Side-chain replacements in a nanobody against an HTH HARE-type domain

The target is a bacterial HTH HARE-type domain-containing protein: MSRPAVLEQDPGAWMADAIDYIVRRANAVGTVTADDLRRDLPEPHHPNAVGRAFGIASSRNLITKVRPVNSTTRSRHGGGSWAWGLHESQMVRAA

The starting nanobody, numbered sequentially rather than by an antibody scheme, is: DVQLVESGGGLVQPGGSLRLSCAASGFTFNDYRMSWFRQAPGKEREFIGAITAVVGMTYYADSEKGRFTISRDNSKNTLYLQMNSLRPEDTAVYYCAASTGSNLKRISGYQYWGQGTLVTVSS

This is the structural model for those sequences.
């Protein structure tokens, strides 16, 4: 199977999907981790994109850190892994 | 029994505005990223923009200068495209599409498609 030259990932589309996934999973499961995102989404073009997605979601008050976790997928930048949950501002919108 | 049905197309004068709707049925609308594409005569189908399922983040093709706005109403299973300052070059068939995948700009990334609605911009 020939892989088309158009496999180049669109970073903006990936980021939008990643942030939506983070909030969706935190809401459905209770927590979300970087390992969840790496498992369920295509590998991003930039090595820092996963961390950036969580950073953006956090800065928008969509998620908050719940607890540290031990990652089974090693981080190349040494940052600690976290389980993230919905930010409290998101929990009262259910009505 | 998945259906996406576009409506709101028609003949409009240059500089005018038009709002397209895409009514969805047969699937869980709230789980799907939604997108608009268009196809002008003799041209390939091109991506306009997308809106994500939960957060509602929008993403538009670079060629759009902010004249088009995508929105969705999950309570009505409906996707919208607001088009302003229309030009003859906007004449095309407009399609809505739905995906759970991550390839937002590519036709192959969308599992469901509407039949299209024709927009003609002419004096």
């Amino acid at each position: 199977m020939s892989r088309p030259a158009v496999l180049e990932q669109d970073p903006g589309a990936w980021m939008a999907d990643a942030i939506d996934y983070i909030v969706r999973r935190a809401n459905a499961v209770g927590t979300v981790t970087a390992d969840d995102l790496r498992r369920d989404l295509p590998e991003p073009h930039h090595p820092n994109a996963v961390g950036r997605a969580f950073g953006i979601a956090s800065s928008r008050n969509l998620i908050t850190k719940v607890r540290p976790v031990n990652s089974t997928t090693r981080s190349r930048h040494g940052g600690g892994s976290w389980a993230w949950g919905l930010h409290e501002s998101q929990m009262v919108r259910a009505a | 029994d998945v259906q996406l049905v576009e409506s709101g197309g028609g003949l409009v004068q240059p500089g005018g505005s038009l709002r397209l709707s895409c009514a969805a049925s047969g699937f869980t609308f709230n789980d799907y990223r939604m997108s608009w594409f268009r196809q002008a005569p003799g041209k390939e189908r091109e991506f306009i923009g997308a809106i994500t399922a939960v957060v509602g983040m929008t993403y538009y093709a670079d060629s759009e200068k902010g004249r088009f706005t995508i929105s969705r109403d999950n309570s009505k299973n409906t996707l919208y495209l607001q088009m302003n300052s229309l030009r003859p070059e906007d004449t095309a068939v407009y399609y809505c599409a739905a995906s759970t995948g991550s390839n937002l700009k590519r036709i192959s990334g969308y599992q469901y498609w509407g039949q299209g609605t024709l927009v003609t911009v002419s004096s």

Every structure and outcome here comes from computation, and none has been measured in an assay.

The first mutant, A53F in the binder's CDR2 loop, is predicted to bind worse than the starting design. A53 only grazes the target's D20 and R24, and with phenylalanine there the binder has no reliable placement. A light contact need not mean there is room for a ring. The starting design remains the incumbent, the best design so far.

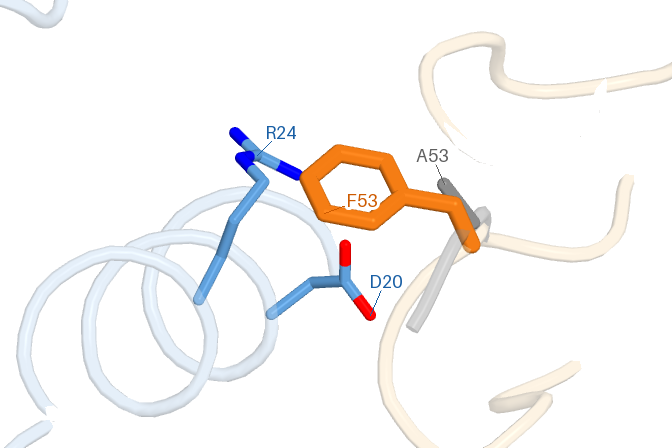
A53F is laid onto the earlier design's pose, with the old side chain in gray, the new one in orange and target residues D20 and R24 in blue. Throughout, dashed lines are the polar contacts of just the one model drawn; the text counts only contacts that most of the models share.

T52R, one position earlier, is expected to hurt. The binder's T52 rests against the target's A16 and D20 and hydrogen bonds to D20. Arginine could in principle pair with that aspartate, but the modelled complex is uncertain, suggesting that fit matters more here than opposite charge.

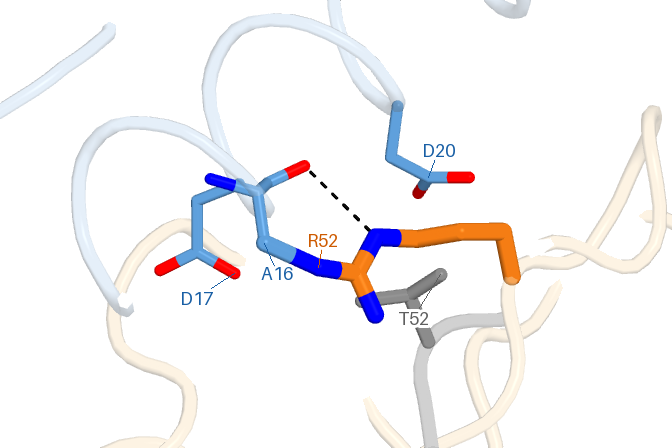
T52R is shown with target residues A16, D17 and D20.

The replacement M57Y, also in CDR2, is computed to be unfavorable. Methionine lies on A16 and I19, a nonpolar patch of a target helix. The mutant has no dependable pose, perhaps because a broad, rigid ring cannot settle where the flexible chain does.

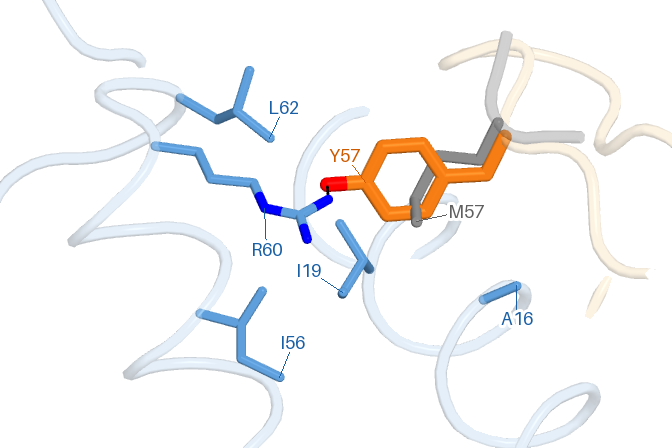
M57Y appears near the target's A16, I19, R60 and L62.

With T52L, the nanobody is predicted to bind worse. Leucine could offer nonpolar contact to the target's A16, but it is larger than threonine and has no hydroxyl for D20. Either difference could explain why its docking is unresolved.

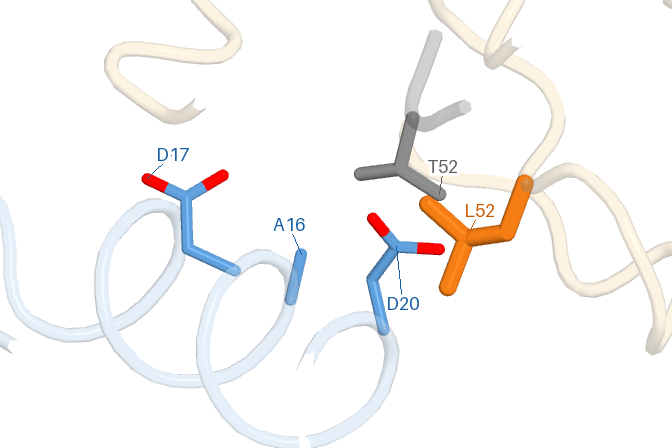
T52L is drawn beside target residues A16, D17 and D20.

V54K is expected to hurt binding. This CDR2 valine touches the target's D20, V23 and R24 and makes a backbone hydrogen bond to D20. The mutant's contacts are uncertain, but lysine would exchange a compact nonpolar group for a long chain and bring a positive charge near R24.

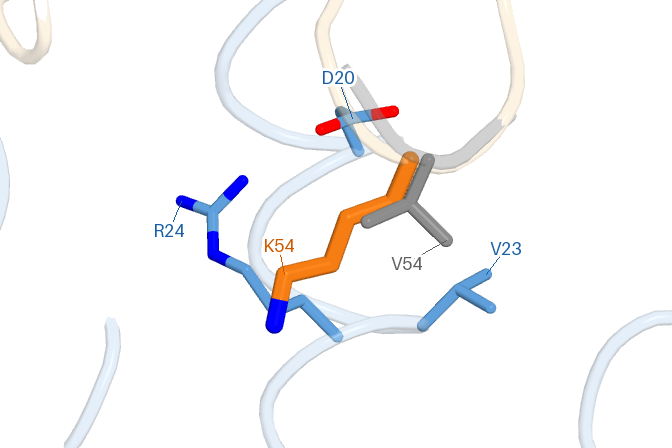
V54K is overlaid on the earlier pose, by the target's D20, V23 and R24.

Leucine at the same position, V54L, is computed to be unfavorable. It keeps the nonpolar character that valine presents to the target's V23 and R24, yet yields no trustworthy complex. Taken with lysine, this points to a need for valine's short, branched shape.

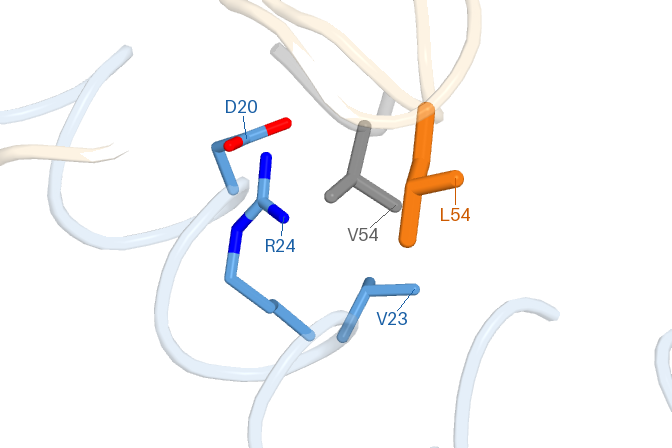
V54L is shown with target residues D20, V23 and R24.

The T52Y mutant is predicted to bind worse than the incumbent. Tyrosine retains a hydroxyl but carries it much farther from the backbone, probably too far to reproduce threonine's bond to the target's D20. No clear binding arrangement emerges.

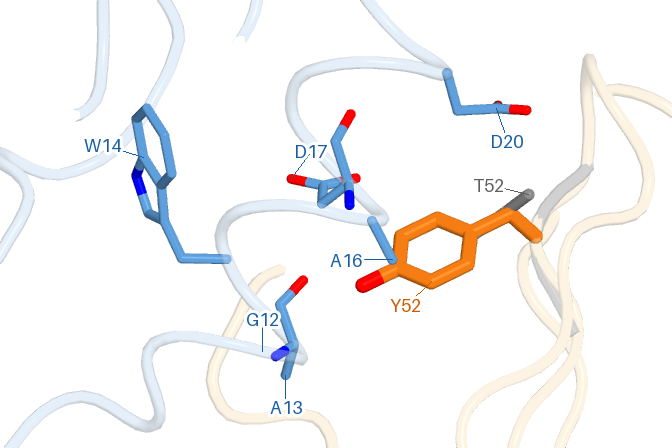
T52Y is placed on the earlier pose, near the target's A13, W14, A16, D17 and D20.

V55D, in CDR2, is expected to hurt. The valine nestles among the target's I19, D20, V23 and L62, with a backbone hydrogen bond to D20. Aspartate would put a negative charge in a largely hydrophobic spot beside another acid, a plausible reason the mutant cannot be placed with confidence.

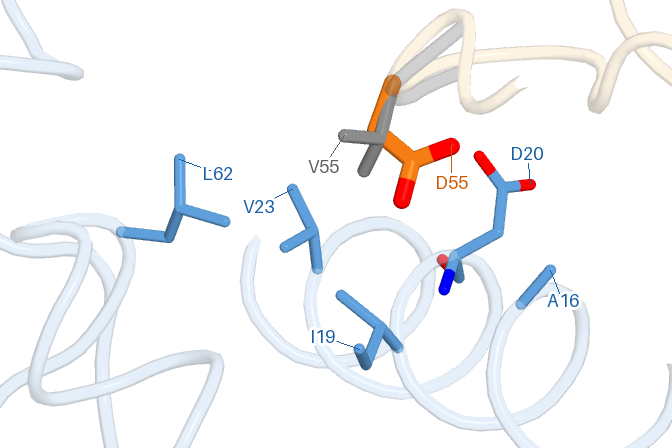
V55D is superimposed on the earlier pose, among target residues I19, D20, V23 and L62.

The opposite charge, V55K, is also computed to be unfavorable. Lysine could complement the target's D20, but the pose is again doubtful. The nonpolar surface of I19, V23 and L62 seems to prefer valine to a charge of either sign.

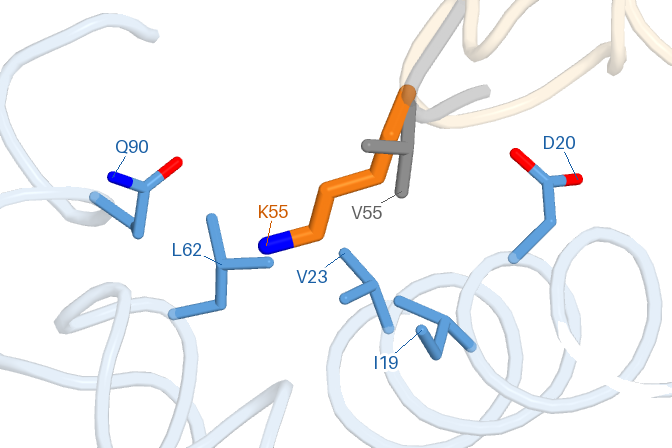
V55K is laid onto the earlier pose, with the target's I19, D20, V23 and L62.

In CDR3, the S102G mutant is predicted to bind worse. Serine only brushes the target's D17, and the mutant gives no reliable structure, so the contacts do not explain this result. Glycine may loosen the loop at this point.

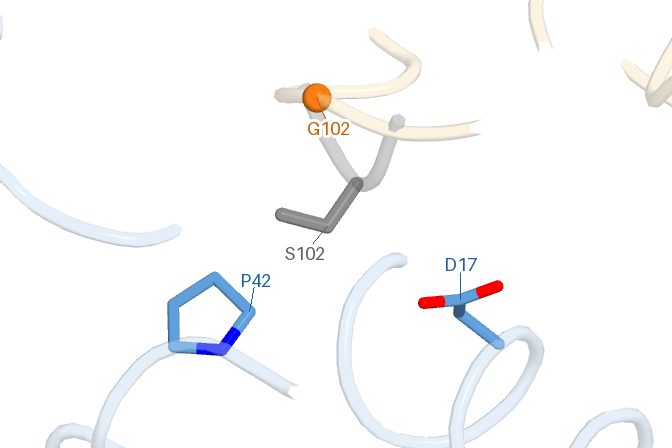
S102G is overlaid on the earlier pose, near target residues D17 and P42.

The CDR2 replacement Y59M is expected to hurt. Tyrosine leans on the target's D10 and A13 and hydrogen bonds to D10. Methionine has neither the flat ring nor the hydroxyl, and losing either might account for the poorly defined complex.

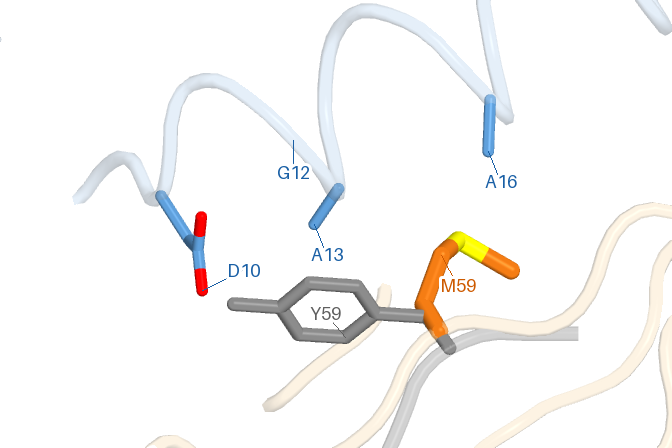
Y59M appears with the target's D10, G12, A13 and A16.

T52K is computed to be unfavorable. Like arginine, lysine produces no convincing pose despite the acidic target residue D20 nearby. Its charged tip probably reaches past the spot where threonine makes its short hydrogen bond.

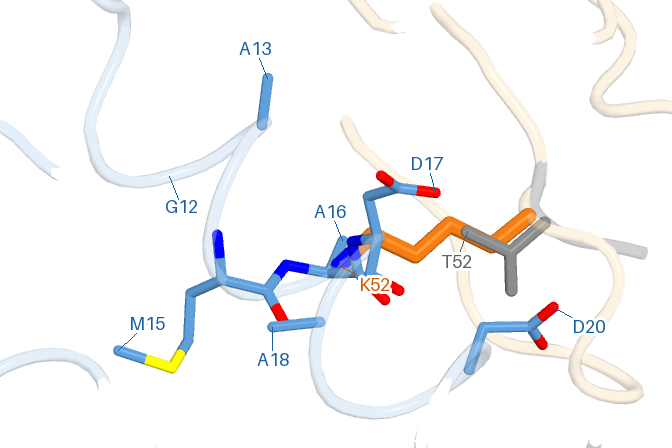
T52K is set on the earlier pose, beside target residues A13, A16, D17 and D20.

With T52Q, predicted binding is again worse. Glutamine is neutral and can form hydrogen bonds, but it leaves the binder's position unsettled. Every replacement tried here so far is larger than threonine, which suggests a tight space against the target's A16 and D20.

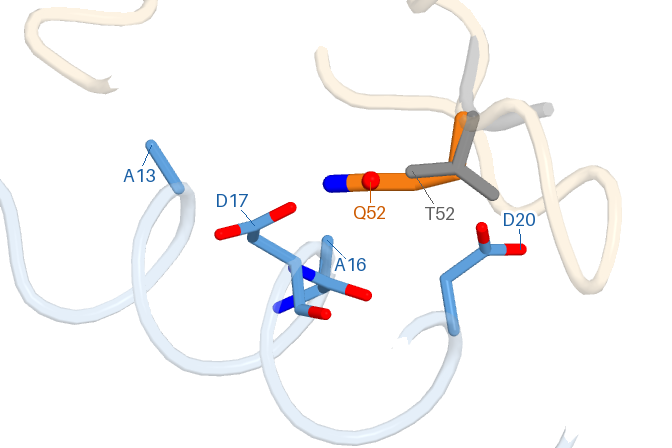
T52Q is superimposed on the earlier pose, by the target's A13, A16, D17 and D20.

M57E is expected to hurt. Glutamate is close to methionine in length, but its carboxylate is probably a poor partner for the target's nonpolar A16 and I19. The prediction is too uncertain to show any compensating contact.

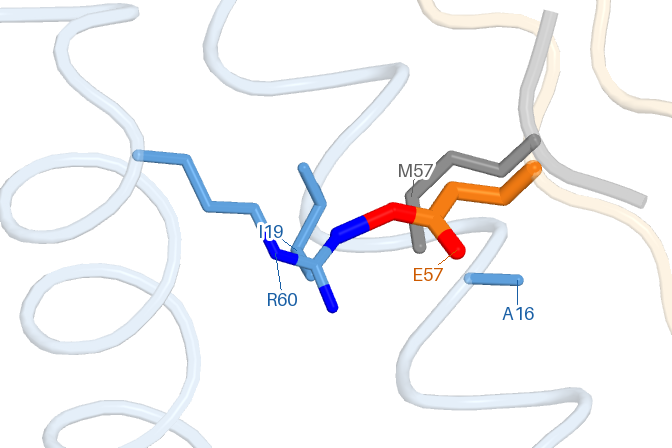
M57E is drawn with target residues A16, I19 and R60.

The M57L mutant is predicted to bind better and becomes the incumbent. Leucine covers the same target residues, A16 and I19, and its branched, less flexible chain may fit them more snugly. The pose also shifts: the binder's F37 and Y110 pick up contacts with the target's P4 and L7, respectively, while the binder's V54 stops packing against D20. The benefit could come from the local fit, the rearrangement or both.

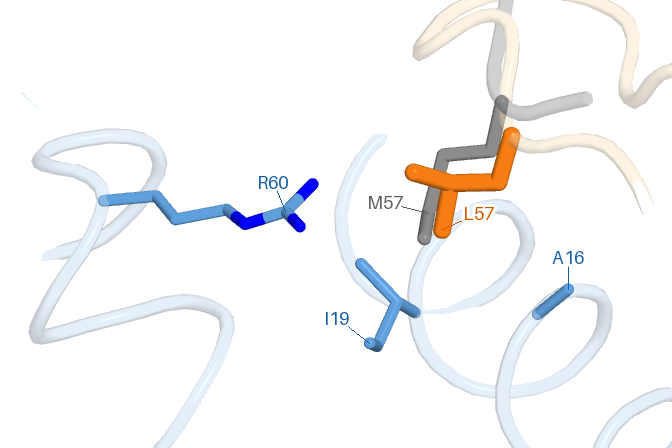
M57L is shown beside the target's A16, I19 and R60.

Added to M57L, the CDR1 replacement R33K is expected to help. Arginine forms a salt bridge with the target's D17, and lysine keeps that bridge while also packing against the residue, perhaps because its smaller tip allows a closer approach. The pose moves again. The binder's F37 and Y110 lose their contacts with P4 and L7, while its K105 gains packing and a salt bridge with the target's D10. The incumbent now carries both replacements.

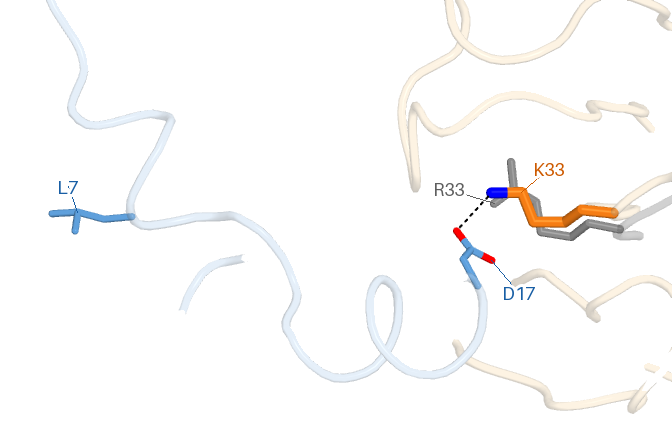
R33K appears with target residues L7 and D17.

Against this incumbent, L57Y is predicted to bind far worse. Leucine's fit on the target's A16 and I19 gives way to a complex with no dependable geometry. Tyrosine has now fared poorly here in two backgrounds, strengthening the inference that the patch suits an aliphatic chain better than a bulky ring. Leucine stays.

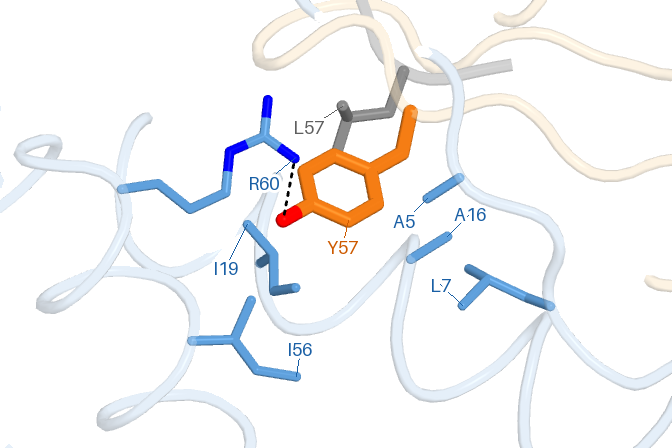
L57Y is drawn among the target's L7, A16, I19, I56 and R60.

L104G, in CDR3, is computed to be favorable. Leucine lies against the target's A13, W14 and D17, whereas glycine gives up that packing and makes a backbone hydrogen bond to D17. Removing the side chain may let the main chain come closer or turn in a way that leucine resists. The replacement joins R33K and M57L in the incumbent.

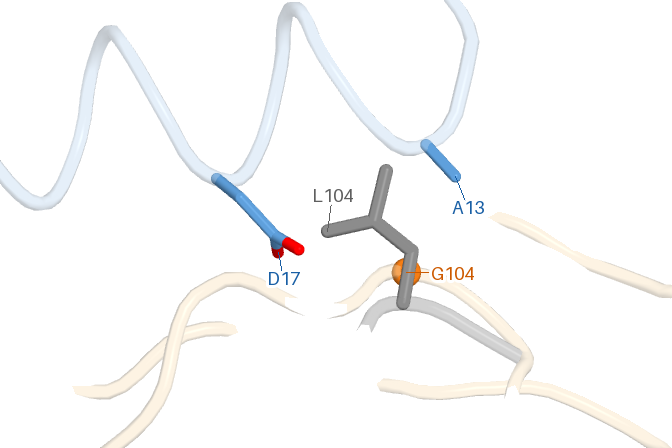
L104G is shown with the old binder laid onto the new pose, near target residues A13 and D17.

T52D is expected to hurt badly, so the incumbent stands. Threonine still contacts the target's A16 and hydrogen bonds to D20, while the aspartate mutant has no credible pose. Aspartate is close to threonine in size, so bulk alone is unlikely to explain this position. It probably fails by putting a negative charge beside D20 in place of a hydrogen bond donor.

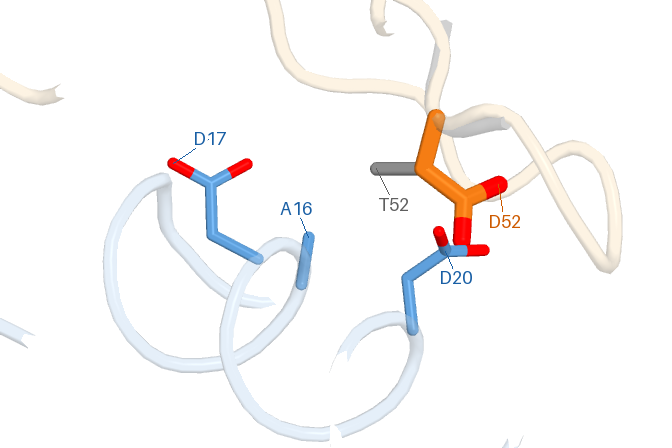
T52D is overlaid on the earlier pose, with the target's A16, D17 and D20.

The best design overall combines R33K, M57L and L104G. It is predicted to bind far better than the start, with a confidently modelled interface.

Its sequence is: DVQLVESGGGLVQPGGSLRLSCAASGFTFNDYKMSWFRQAPGKEREFIGAITAVVGLTYYADSEKGRFTISRDNSKNTLYLQMNSLRPEDTAVYYCAASTGSNGKRISGYQYWGQGTLVTVSS

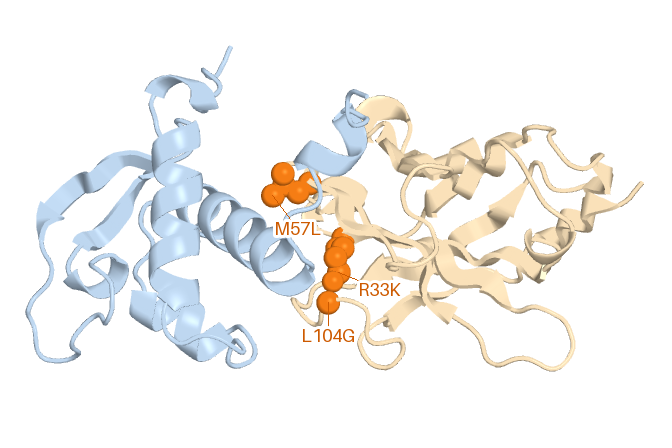
The whole final complex has the target in pale blue and the binder in pale orange, with side chains that differ from the start as orange spheres.

The predictions favor a binder that meets two acidic residues on one target helix, D17 and D20, and covers the nonpolar surface beside them. In the final model, D17 takes a salt bridge from the binder's K33 and hydrogen bonds from Y59 and the backbone of G104. Lysine is preferred to arginine at 33, and tyrosine to methionine at 59, where it also rests on the target's A13 and A16. Glycine suits 104 but not 102, whose serine ends up against the target's D17 and L41. The binder's K105 finishes against the target's A13.

The target's D20 is held by CDR2, through hydrogen bonds from T52 and the backbone of A53, V54 and V55. Here the predictions favor compact side chains: threonine at 52, alanine at 53 and valines at 54 and 55, with leucine at 57 covering the target's A16 and I19. They argue against extra bulk at 52 through 54, an acid at 52 or 57, either charge at 55, and tyrosine at 57. Long basic side chains at 52, 54 and 55 all fare worse despite the neighboring aspartate, so this surface appears to want close fit and well-placed hydrogen bonds more than added charge.